# Editing a nanobody against a tail fiber assembly protein

Target, a tail fiber assembly protein: MSSYALIKDKKVINTIVWAGPKDSPMDFGDGITYAEIPDDTGTNPSIGWGYEDSKFIEPPMTEEEIDDLKSQNISNNLSIKSSLIAEATQDVVPWQTKLLLGRKLTAAETEKLNEILDYIDALNIINANTDKSILWPVKP

Starting nanobody, numbered sequentially along the chain: QVQLQESGGGLVQAGGSLRLSCAASGNISSGLVMGWYRQAPGKEREFVAGILIVGTLYADSVKGRFTISRDNAKNTVYLQMNSLKPEDTAVYYCAAVVLRDLELYWGQGTQVTVSS

Computed backbone of the complex, before any changes:
Amino acid sequence: MSSYALIKDKKVINTIVWAGPKDSPMDFGDGITYAEIPDDTGTNPSIGWGYEDSKFIEPPMTEEEIDDLKSQNISNNLSIKSSLIAEATQDVVPWQTKLLLGRKLTAAETEKLNEILDYIDALNIINANTDKSILWPVKP
Amino acid sequence: QVQLQESGGGLVQAGGSLRLSCAASGNISSGLVMGWYRQAPGKEREFVAGILIVGTLYADSVKGRFTISRDNAKNTVYLQMNSLKPEDTAVYYCAAVVLRDLELYWGQGTQVTVSS
């Protein structure tokens, strides 16, 4: 028993479990042909897919699927910005502690602190409320 | 420049409570870190409590009795002082760090007196 697509007018109109044409010959009706759905292709053809030149053709994204992807991209961008700022903020805590206690930073520490502050400033001006790809600043 | 204004000091009996406030104004940028110091007569100014962007820090002598908190919308830090002792008598100074400036800024101080 294998999975088969039933095809009419170059479209998958149904999927069935069937022993195949050799073991269980069938006539599916006028204009309906069949194609085996291979288990090893990593695709899962279903109703609404195209079939042409012995290949299954995935349909284009629906408007709902496109809108869902845009929403996911926006959520991901907002999450990345928040996470990067939080990480950089945590990195400066030891130096904040030194300064609050009246201690001086070394020249190396001061240089690093300013690099991290510049990075946070660059993050803060990025509008992450977008579905577009964002080129994030590189963490120093 | 950052300017700091303390309030809430006064006279209280031992075991009592006071709440200090410190409002920050001026050229305030992200990364403002605030805290409290105190200075008793004849002694050096000593750290009491601090509130960082992430986390808080307390001197051992006040841990469990004092609580620091912040209202970011008002740029104001509070020091809730409970179970006060005569040795807590001091001028309390608000302190602020602006990370970009690498400087510790001070308020004018507010007197806290704890009578036995």

All effects on binding were estimated from computed structures, and none was tested experimentally.

## CDR3 and the surface around target Leu100

In round 1, Gly50→Leu, Ile51→Met and Leu99→Phe in the binder were expected to lower affinity sharply. Binder Leu99, in CDR3, had rested against target Gln96 and Leu117. In CDR2, Gly50 had grazed target Leu100, while binder Ile51 made no consistent contact. The variant could not be placed reliably on the target, so its contacts were unknown. The starting design remained the reference.

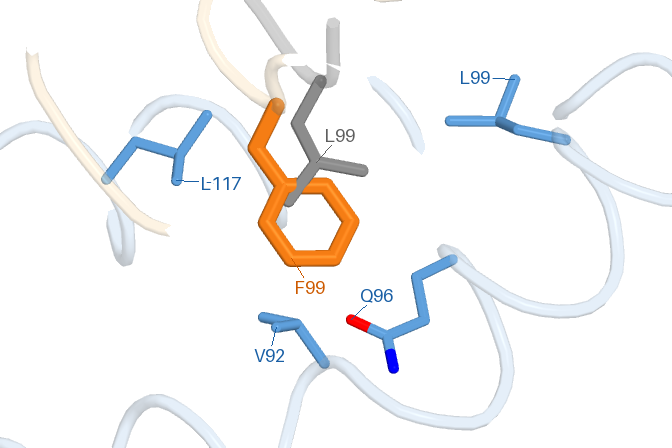
Binder Leu99→Phe, with the old side chain gray and the new one orange, beside target Val92, Gln96, Leu99 and Leu117 in blue. These views use one predicted model apiece and draw its polar contacts as dashes; the text counts only contacts that most of the models share.

Applied in round 2, Val97→Ile and Asp101→Ser were predicted to benefit binding. Binder Val97 had touched target Leu99 and Leu100, whereas Ile97 kept only the former. Binder position 101 had no stable contact in either form. Elsewhere, binder Phe47 and Leu104 lost target Leu100, but CDR2 engaged more fully: Leu52 met target Leu100, binder Ile53 formed a backbone hydrogen bond to target Gln96, and binder Val54 reached target Thr89. The gain may have come from this reseating, though neither edit could be credited alone. Both were carried into the new reference.

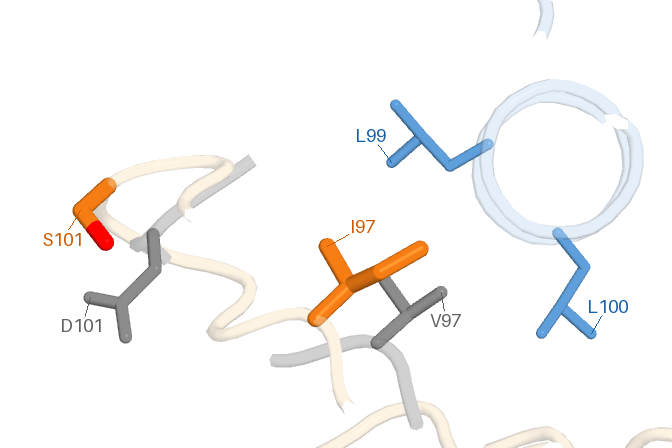
Binder Val97→Ile and Asp101→Ser, shown with target Leu99 and Leu100.

## The CDR1 and CDR2 face and its neighbours

Introduced in round 3, Gly35→Ala and Leu52→Asp severely impaired modelled binding. Binder Leu52 had packed against target Gln96 and Leu100, and binder Gly35 had lain just within reach of that target leucine. No dependable complex emerged. A carboxylate is costly to strip of water beside a nonpolar surface, which may have contributed.

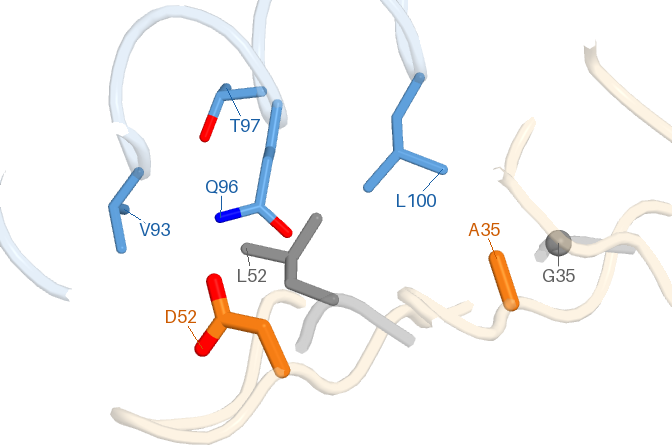
Binder Leu52→Asp and Gly35→Ala near target Val93, Gln96, Thr97 and Leu100.

With Leu57→Tyr and Ile97→Gln present in round 4, the binder's hold was predicted to loosen greatly. Binder Leu57 had brushed target Thr97 and Leu101, and binder Ile97 had leaned on target Leu99. The variant's position was uncertain, but a polar amide was plausibly a poor partner for that leucine.

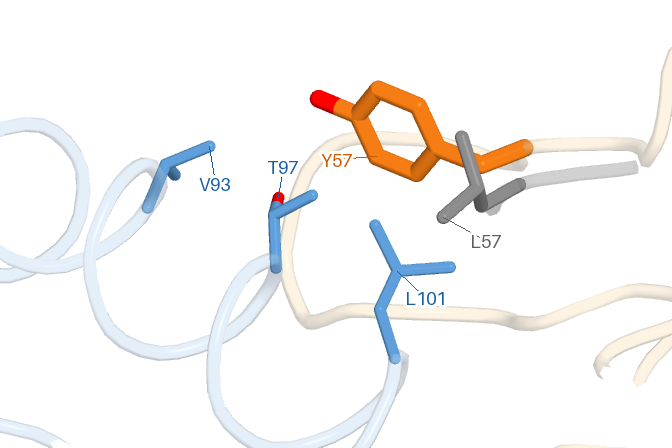
Binder Leu57→Tyr beside target Val93, Thr97 and Leu101.

In round 5, Gly50→Phe and Leu99→Tyr were expected to reduce affinity steeply. One ring replaced a glycine skimming target Leu100, and the other a leucine seated on target Gln96 and Leu117. Crowding at either site was possible, although there was no trustworthy arrangement in which to check it.

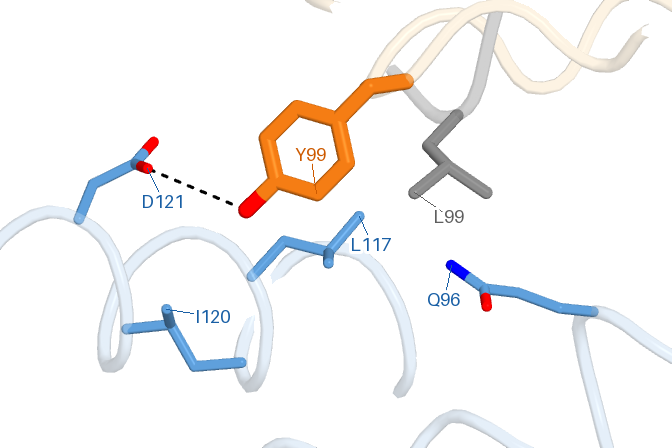
Binder Leu99→Tyr with target Gln96, Leu117, Ile120 and Asp121.

The edits of round 6, Gly35→Trp, Ile53→Leu and Ile97→Trp, were predicted to be highly detrimental. Binder Ile53 had covered target Thr89 and Gln96, while binder Gly35 and Ile97 had faced target Leu100 and Leu99, respectively. The variant found no convincing fit, perhaps because two tryptophans were too bulky for these adjacent sites.

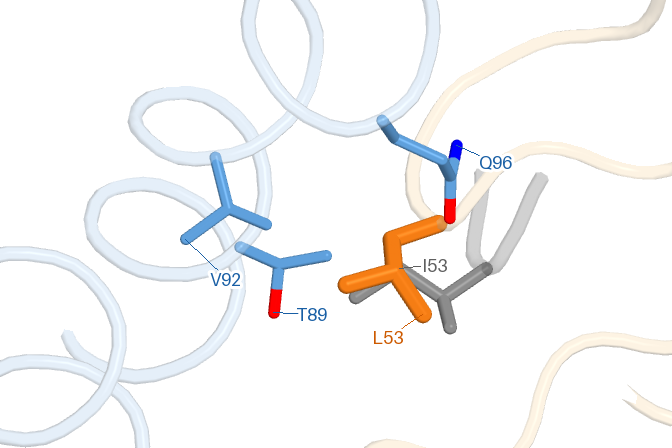
Binder Ile53→Leu near target Thr89, Val92 and Gln96.

When introduced in round 7, Val33→Thr, Gly50→Ser and Leu52→Ile greatly weakened computed binding. All three original residues had bordered target Leu100, and binder Val33 and Leu52 had also pressed on target Gln96. Modest as the edits were, the binding orientation became unclear. This suggested that the patch tolerated added hydroxyl groups or altered shape poorly.

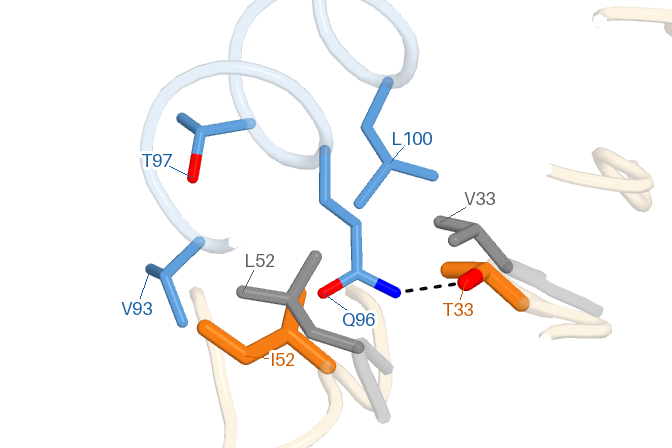
Binder Leu52→Ile and Val33→Thr with target Val93, Gln96, Thr97 and Leu100.

Given Gly35→Tyr, Gly50→Asn and Leu102→Tyr in round 8, the binder's grip was expected to slacken markedly. Both glycines near target Leu100 acquired side chains, and a larger, more polar residue replaced binder Leu102, which had lain against target Leu99 and Leu105. Without a reliable model of the complex, the contacts could not identify the cause.

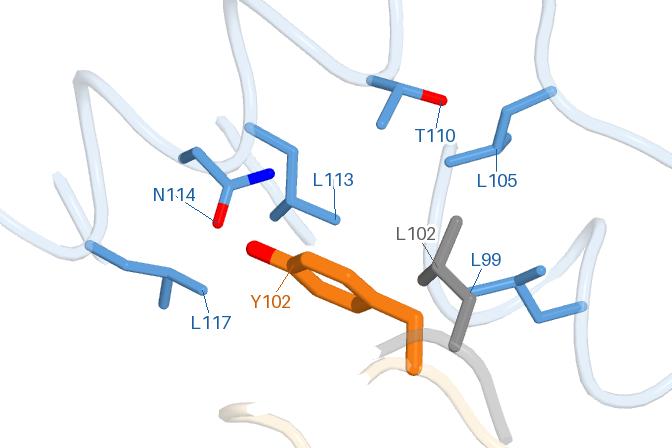
Binder Leu102→Tyr, laid onto the reference pose, near target Leu99, Leu105, Thr110 and Leu113.

## The CDR2 and CDR3 loops

In round 9, Leu52→Ile, Val54→Ala and Arg100→Phe were expected to cut affinity substantially. Binder Arg100 had formed salt bridges with target Asp118 and Asp121, besides packing against target Leu117 and hydrogen bonding to its backbone. Phenylalanine could supply neither the charge nor a side-chain hydrogen bond. The other edits reshaped the residue on target Gln96 and Leu100 and shortened the one on target Thr89. Any of these might explain why no clear binding mode remained.

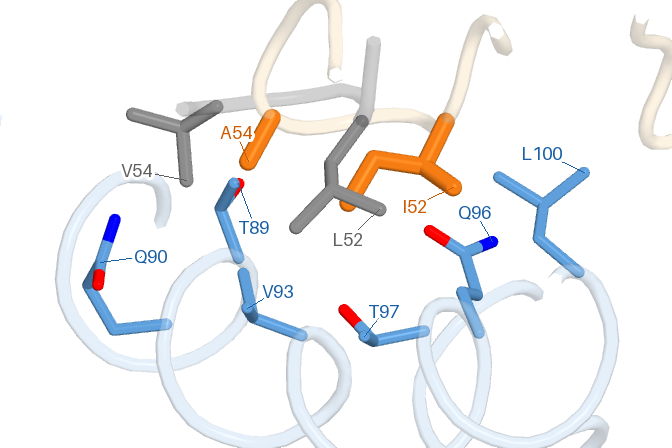
Binder Leu52→Ile and Val54→Ala beside target Thr89, Val93, Gln96 and Leu100.

Applied in round 10, Gly35→Arg, Leu57→Val and Leu99→Thr were predicted to be very damaging. They put a long, charged side chain at a site facing target Leu100, shortened the residue near target Thr97 and Leu101, and offered target Gln96 and Leu117 a smaller, more polar partner. The complex was poorly defined, so lost hydrophobic packing was only a likely explanation.

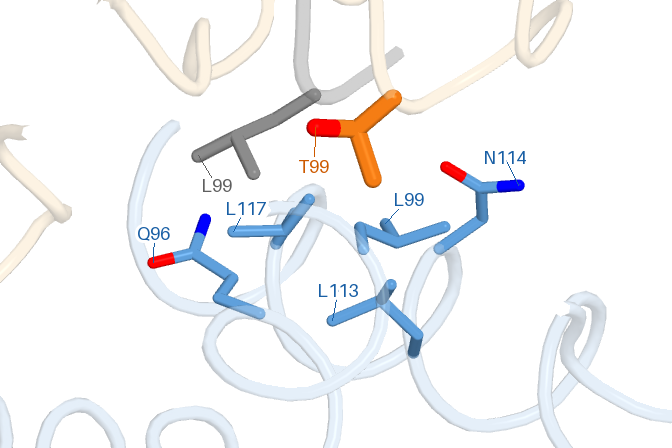
Binder Leu99→Thr with target Gln96, Leu99, Leu113, Asn114 and Leu117.

Introduced in round 11, Val54→Ile and Ile97→Leu impaired predicted binding. Both positions kept their partners, target Thr89 and Leu99 respectively, but binder Leu102 lost target Leu105. A change of shape may thus have disturbed another part of CDR3 while leaving the edited contacts in place.

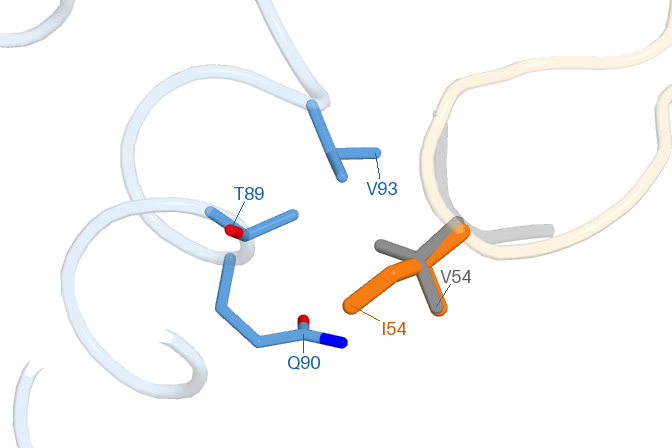
Binder Val54→Ile near target Thr89, Gln90 and Val93.

With Ile51→Val and Leu99→Ile present in round 12, the modelled hold loosened. Binder position 51 gave up its marginal contact with target Leu100. Binder Ile99 retained target Leu117 but, unlike the leucine, missed target Gln96, and binder Leu102 again left target Leu105. Isoleucine branches nearer the backbone than leucine, which may have limited its reach.

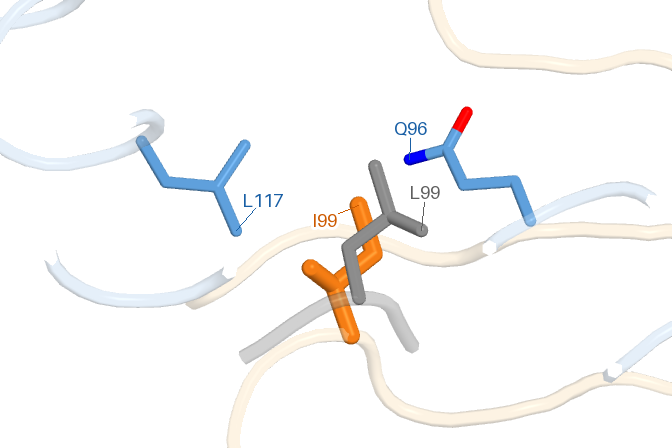
Binder Leu99→Ile beside target Gln96 and Leu117.

In round 13, Leu57→Phe, Arg100→Trp and Leu102→Gly were expected to lower affinity drastically. The edits enlarged the residue near target Thr97 and Leu101, removed the charge paired with target Asp118 and Asp121, and deleted the side chain lying on target Leu99 and Leu105. No credible placement was found, possibly because CDR3 had lost two anchors at once.

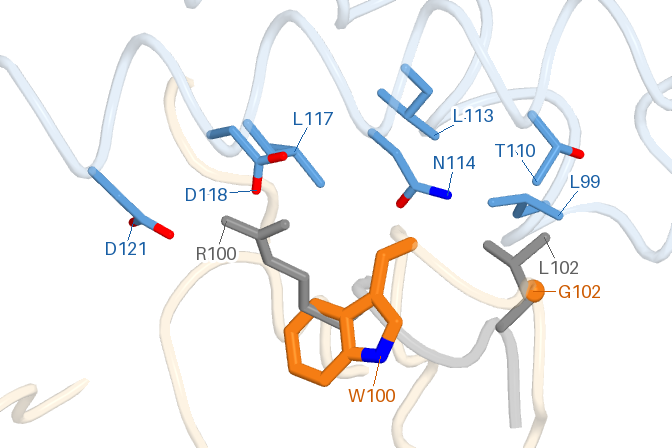
Binder Arg100→Trp and Leu102→Gly with target Leu99, Thr110, Leu117, Asp118 and Asp121.

The combination in round 14, Ile53→His, Arg100→Trp and Leu102→His, was predicted to be strongly detrimental. Polar histidines replaced aliphatic residues at two sites, one on target Thr89 and Gln96 and the other on target Leu99 and Leu105, while the salt-bridging arginine was again removed. The geometry was unresolved, but both packing and charge pairing probably suffered.

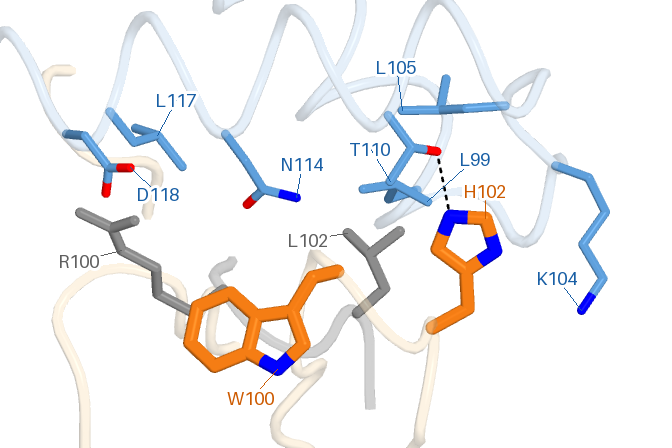
Binder Leu102→His and Arg100→Trp near target Leu99, Leu105, Leu117 and Asp118.

## CDR1 and the surface around target Gln96

When introduced in round 15, Val33→Ala and Ile53→Leu had essentially no effect on computed binding. Binder Ala33 kept target Leu100 but lost target Gln96, and binder Leu99 slipped off target Leu117. Binder Leu53 reproduced the isoleucine's packing against target Thr89 and Gln96, along with its backbone hydrogen bond. This tolerance pointed to the tryptophans as the likelier problem in round 6. The round 2 design remained the reference.

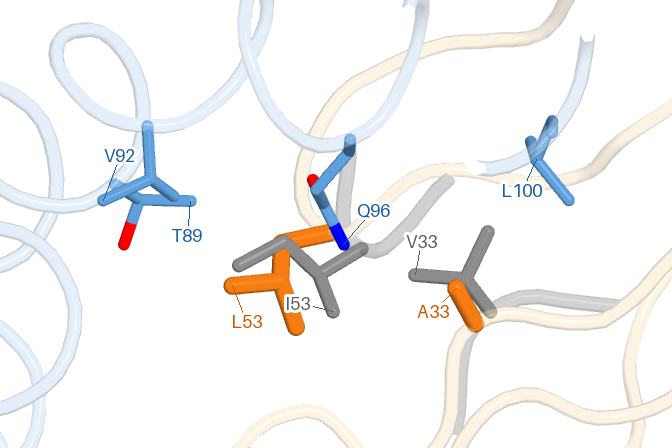
Binder Ile53→Leu and Val33→Ala with target Thr89, Val92, Gln96 and Leu100.

With Leu32→Phe and Ile53→Phe present in round 16, the binder's hold was predicted to tighten. Binder Phe53 preserved the isoleucine's contacts and extended to target Val92 and Leu117, whereas binder position 32 made no lasting contact before or after. Binder Val54 gained target Gln90, and binder Leu102 lost target Leu105. The broader nonpolar face at position 53 was a plausible source of the gain, although it was not tested alone. Both edits entered the reference.

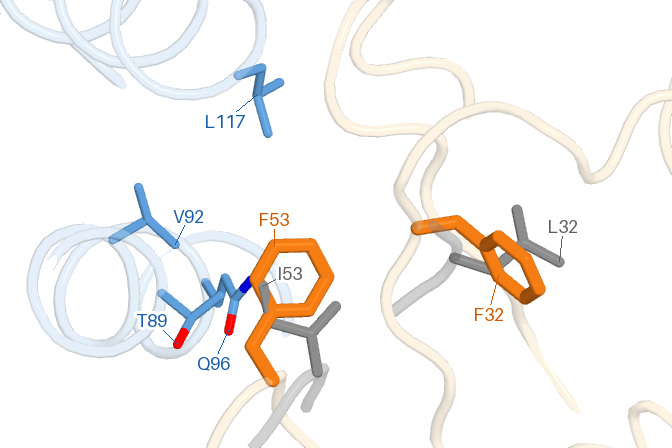
Binder Ile53→Phe and Leu32→Phe, shown with target Thr89, Val92, Gln96 and Leu117.

In round 17, Ile28→Leu, Ser30→Arg and Gly31→Phe were expected to raise affinity. None of these CDR1 positions engaged the target consistently in either design. Their neighbour Phe32, however, now packed against target Val92 and Gln96 and made a backbone hydrogen bond to the latter. Meanwhile, binder Leu52 lost target Leu100, binder Leu57 lost target Leu101, and binder Arg100 lost its hydrogen bond to the backbone of target Leu117. The edits, which included replacing a flexible glycine, may have reshaped the loop to present Phe32. All three were carried forward.

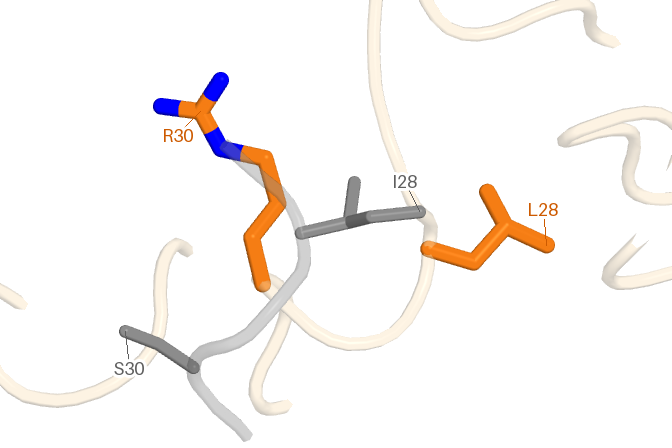
Binder Ser30→Arg and Ile28→Leu, with no target residue close enough to be drawn.

## The target's acidic patch

Applied to this reference in round 18, Ile51→Leu and Arg100→Leu were predicted to be detrimental. Binder Arg100 had lain along target Leu117 and paired with target Asp118 and Asp121, but its replacement merely grazed target Asn114. Binder Leu51 stayed peripheral, brushing target Gln96 as well as Leu100. Binder Leu57 regained target Leu101, while binder Val54 lost target Thr89. The missing salt bridges were the most likely cause, and neither edit was kept.

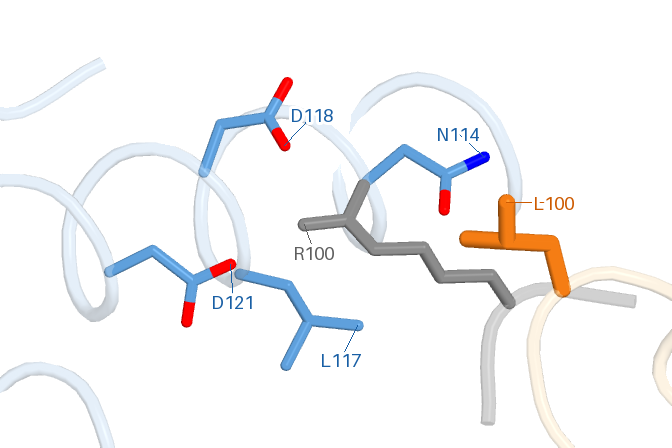
Binder Arg100→Leu beside target Asn114, Leu117, Asp118 and Asp121.

## The whole interface

The best design was that of round 17, carrying Ile28→Leu, Ser30→Arg, Gly31→Phe, Leu32→Phe, Ile53→Phe, Val97→Ile and Asp101→Ser. It was predicted to bind far better than the start, and its interface was modelled with moderate confidence.

Final nanobody: QVQLQESGGGLVQAGGSLRLSCAASGNLSRFFVMGWYRQAPGKEREFVAGILFVGTLYADSVKGRFTISRDNAKNTVYLQMNSLKPEDTAVYYCAAIVLRSLELYWGQGTQVTVSS

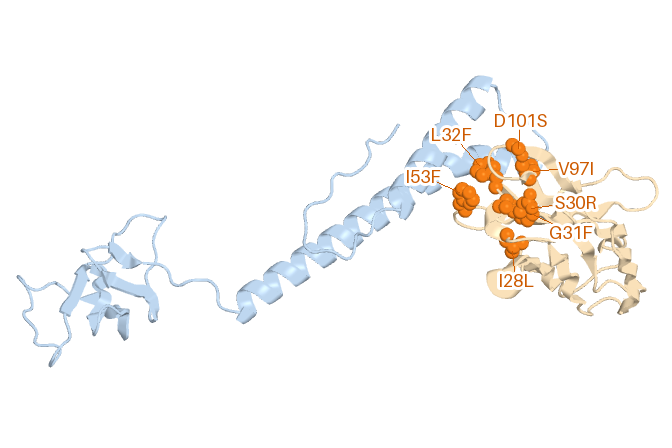
The whole final complex, with the target pale blue, the binder pale orange and the side chains that differ from the start as orange spheres.

The predictions favored a mostly hydrophobic binder face against the target's helices. Aromatic residues suited binder positions 32 and 53, where both phenylalanines packed against target Val92 and Gln96 and made backbone hydrogen bonds to that glutamine. Aliphatic Val33, Leu52 and Val54 of the binder covered more of the stretch from target Thr89 to Leu100. In the unedited framework, Tyr37 hydrogen bonded to the backbone of target Leu100, and binder Phe47 rested on target Leu100 and Leu101.

In CDR3, the predictions favored aliphatic side chains and a well-placed positive charge. Binder Ile97, Leu99 and Leu102 met target Leu99, Leu117 and Leu105, respectively, while binder Arg100 paired with target Asp118 and Asp121. Positions without direct contacts also deserved attention, since edits at binder 28, 30 and 31 together improved predicted binding.

The models disfavored variants that added side chains at binder Gly35 or Gly50, replaced binder Leu52, Leu57, Ile97, Leu99 or Leu102, or exchanged binder Arg100 for a nonpolar residue. Those edits always came with others, so the evidence applied to the combinations more firmly than to any single position.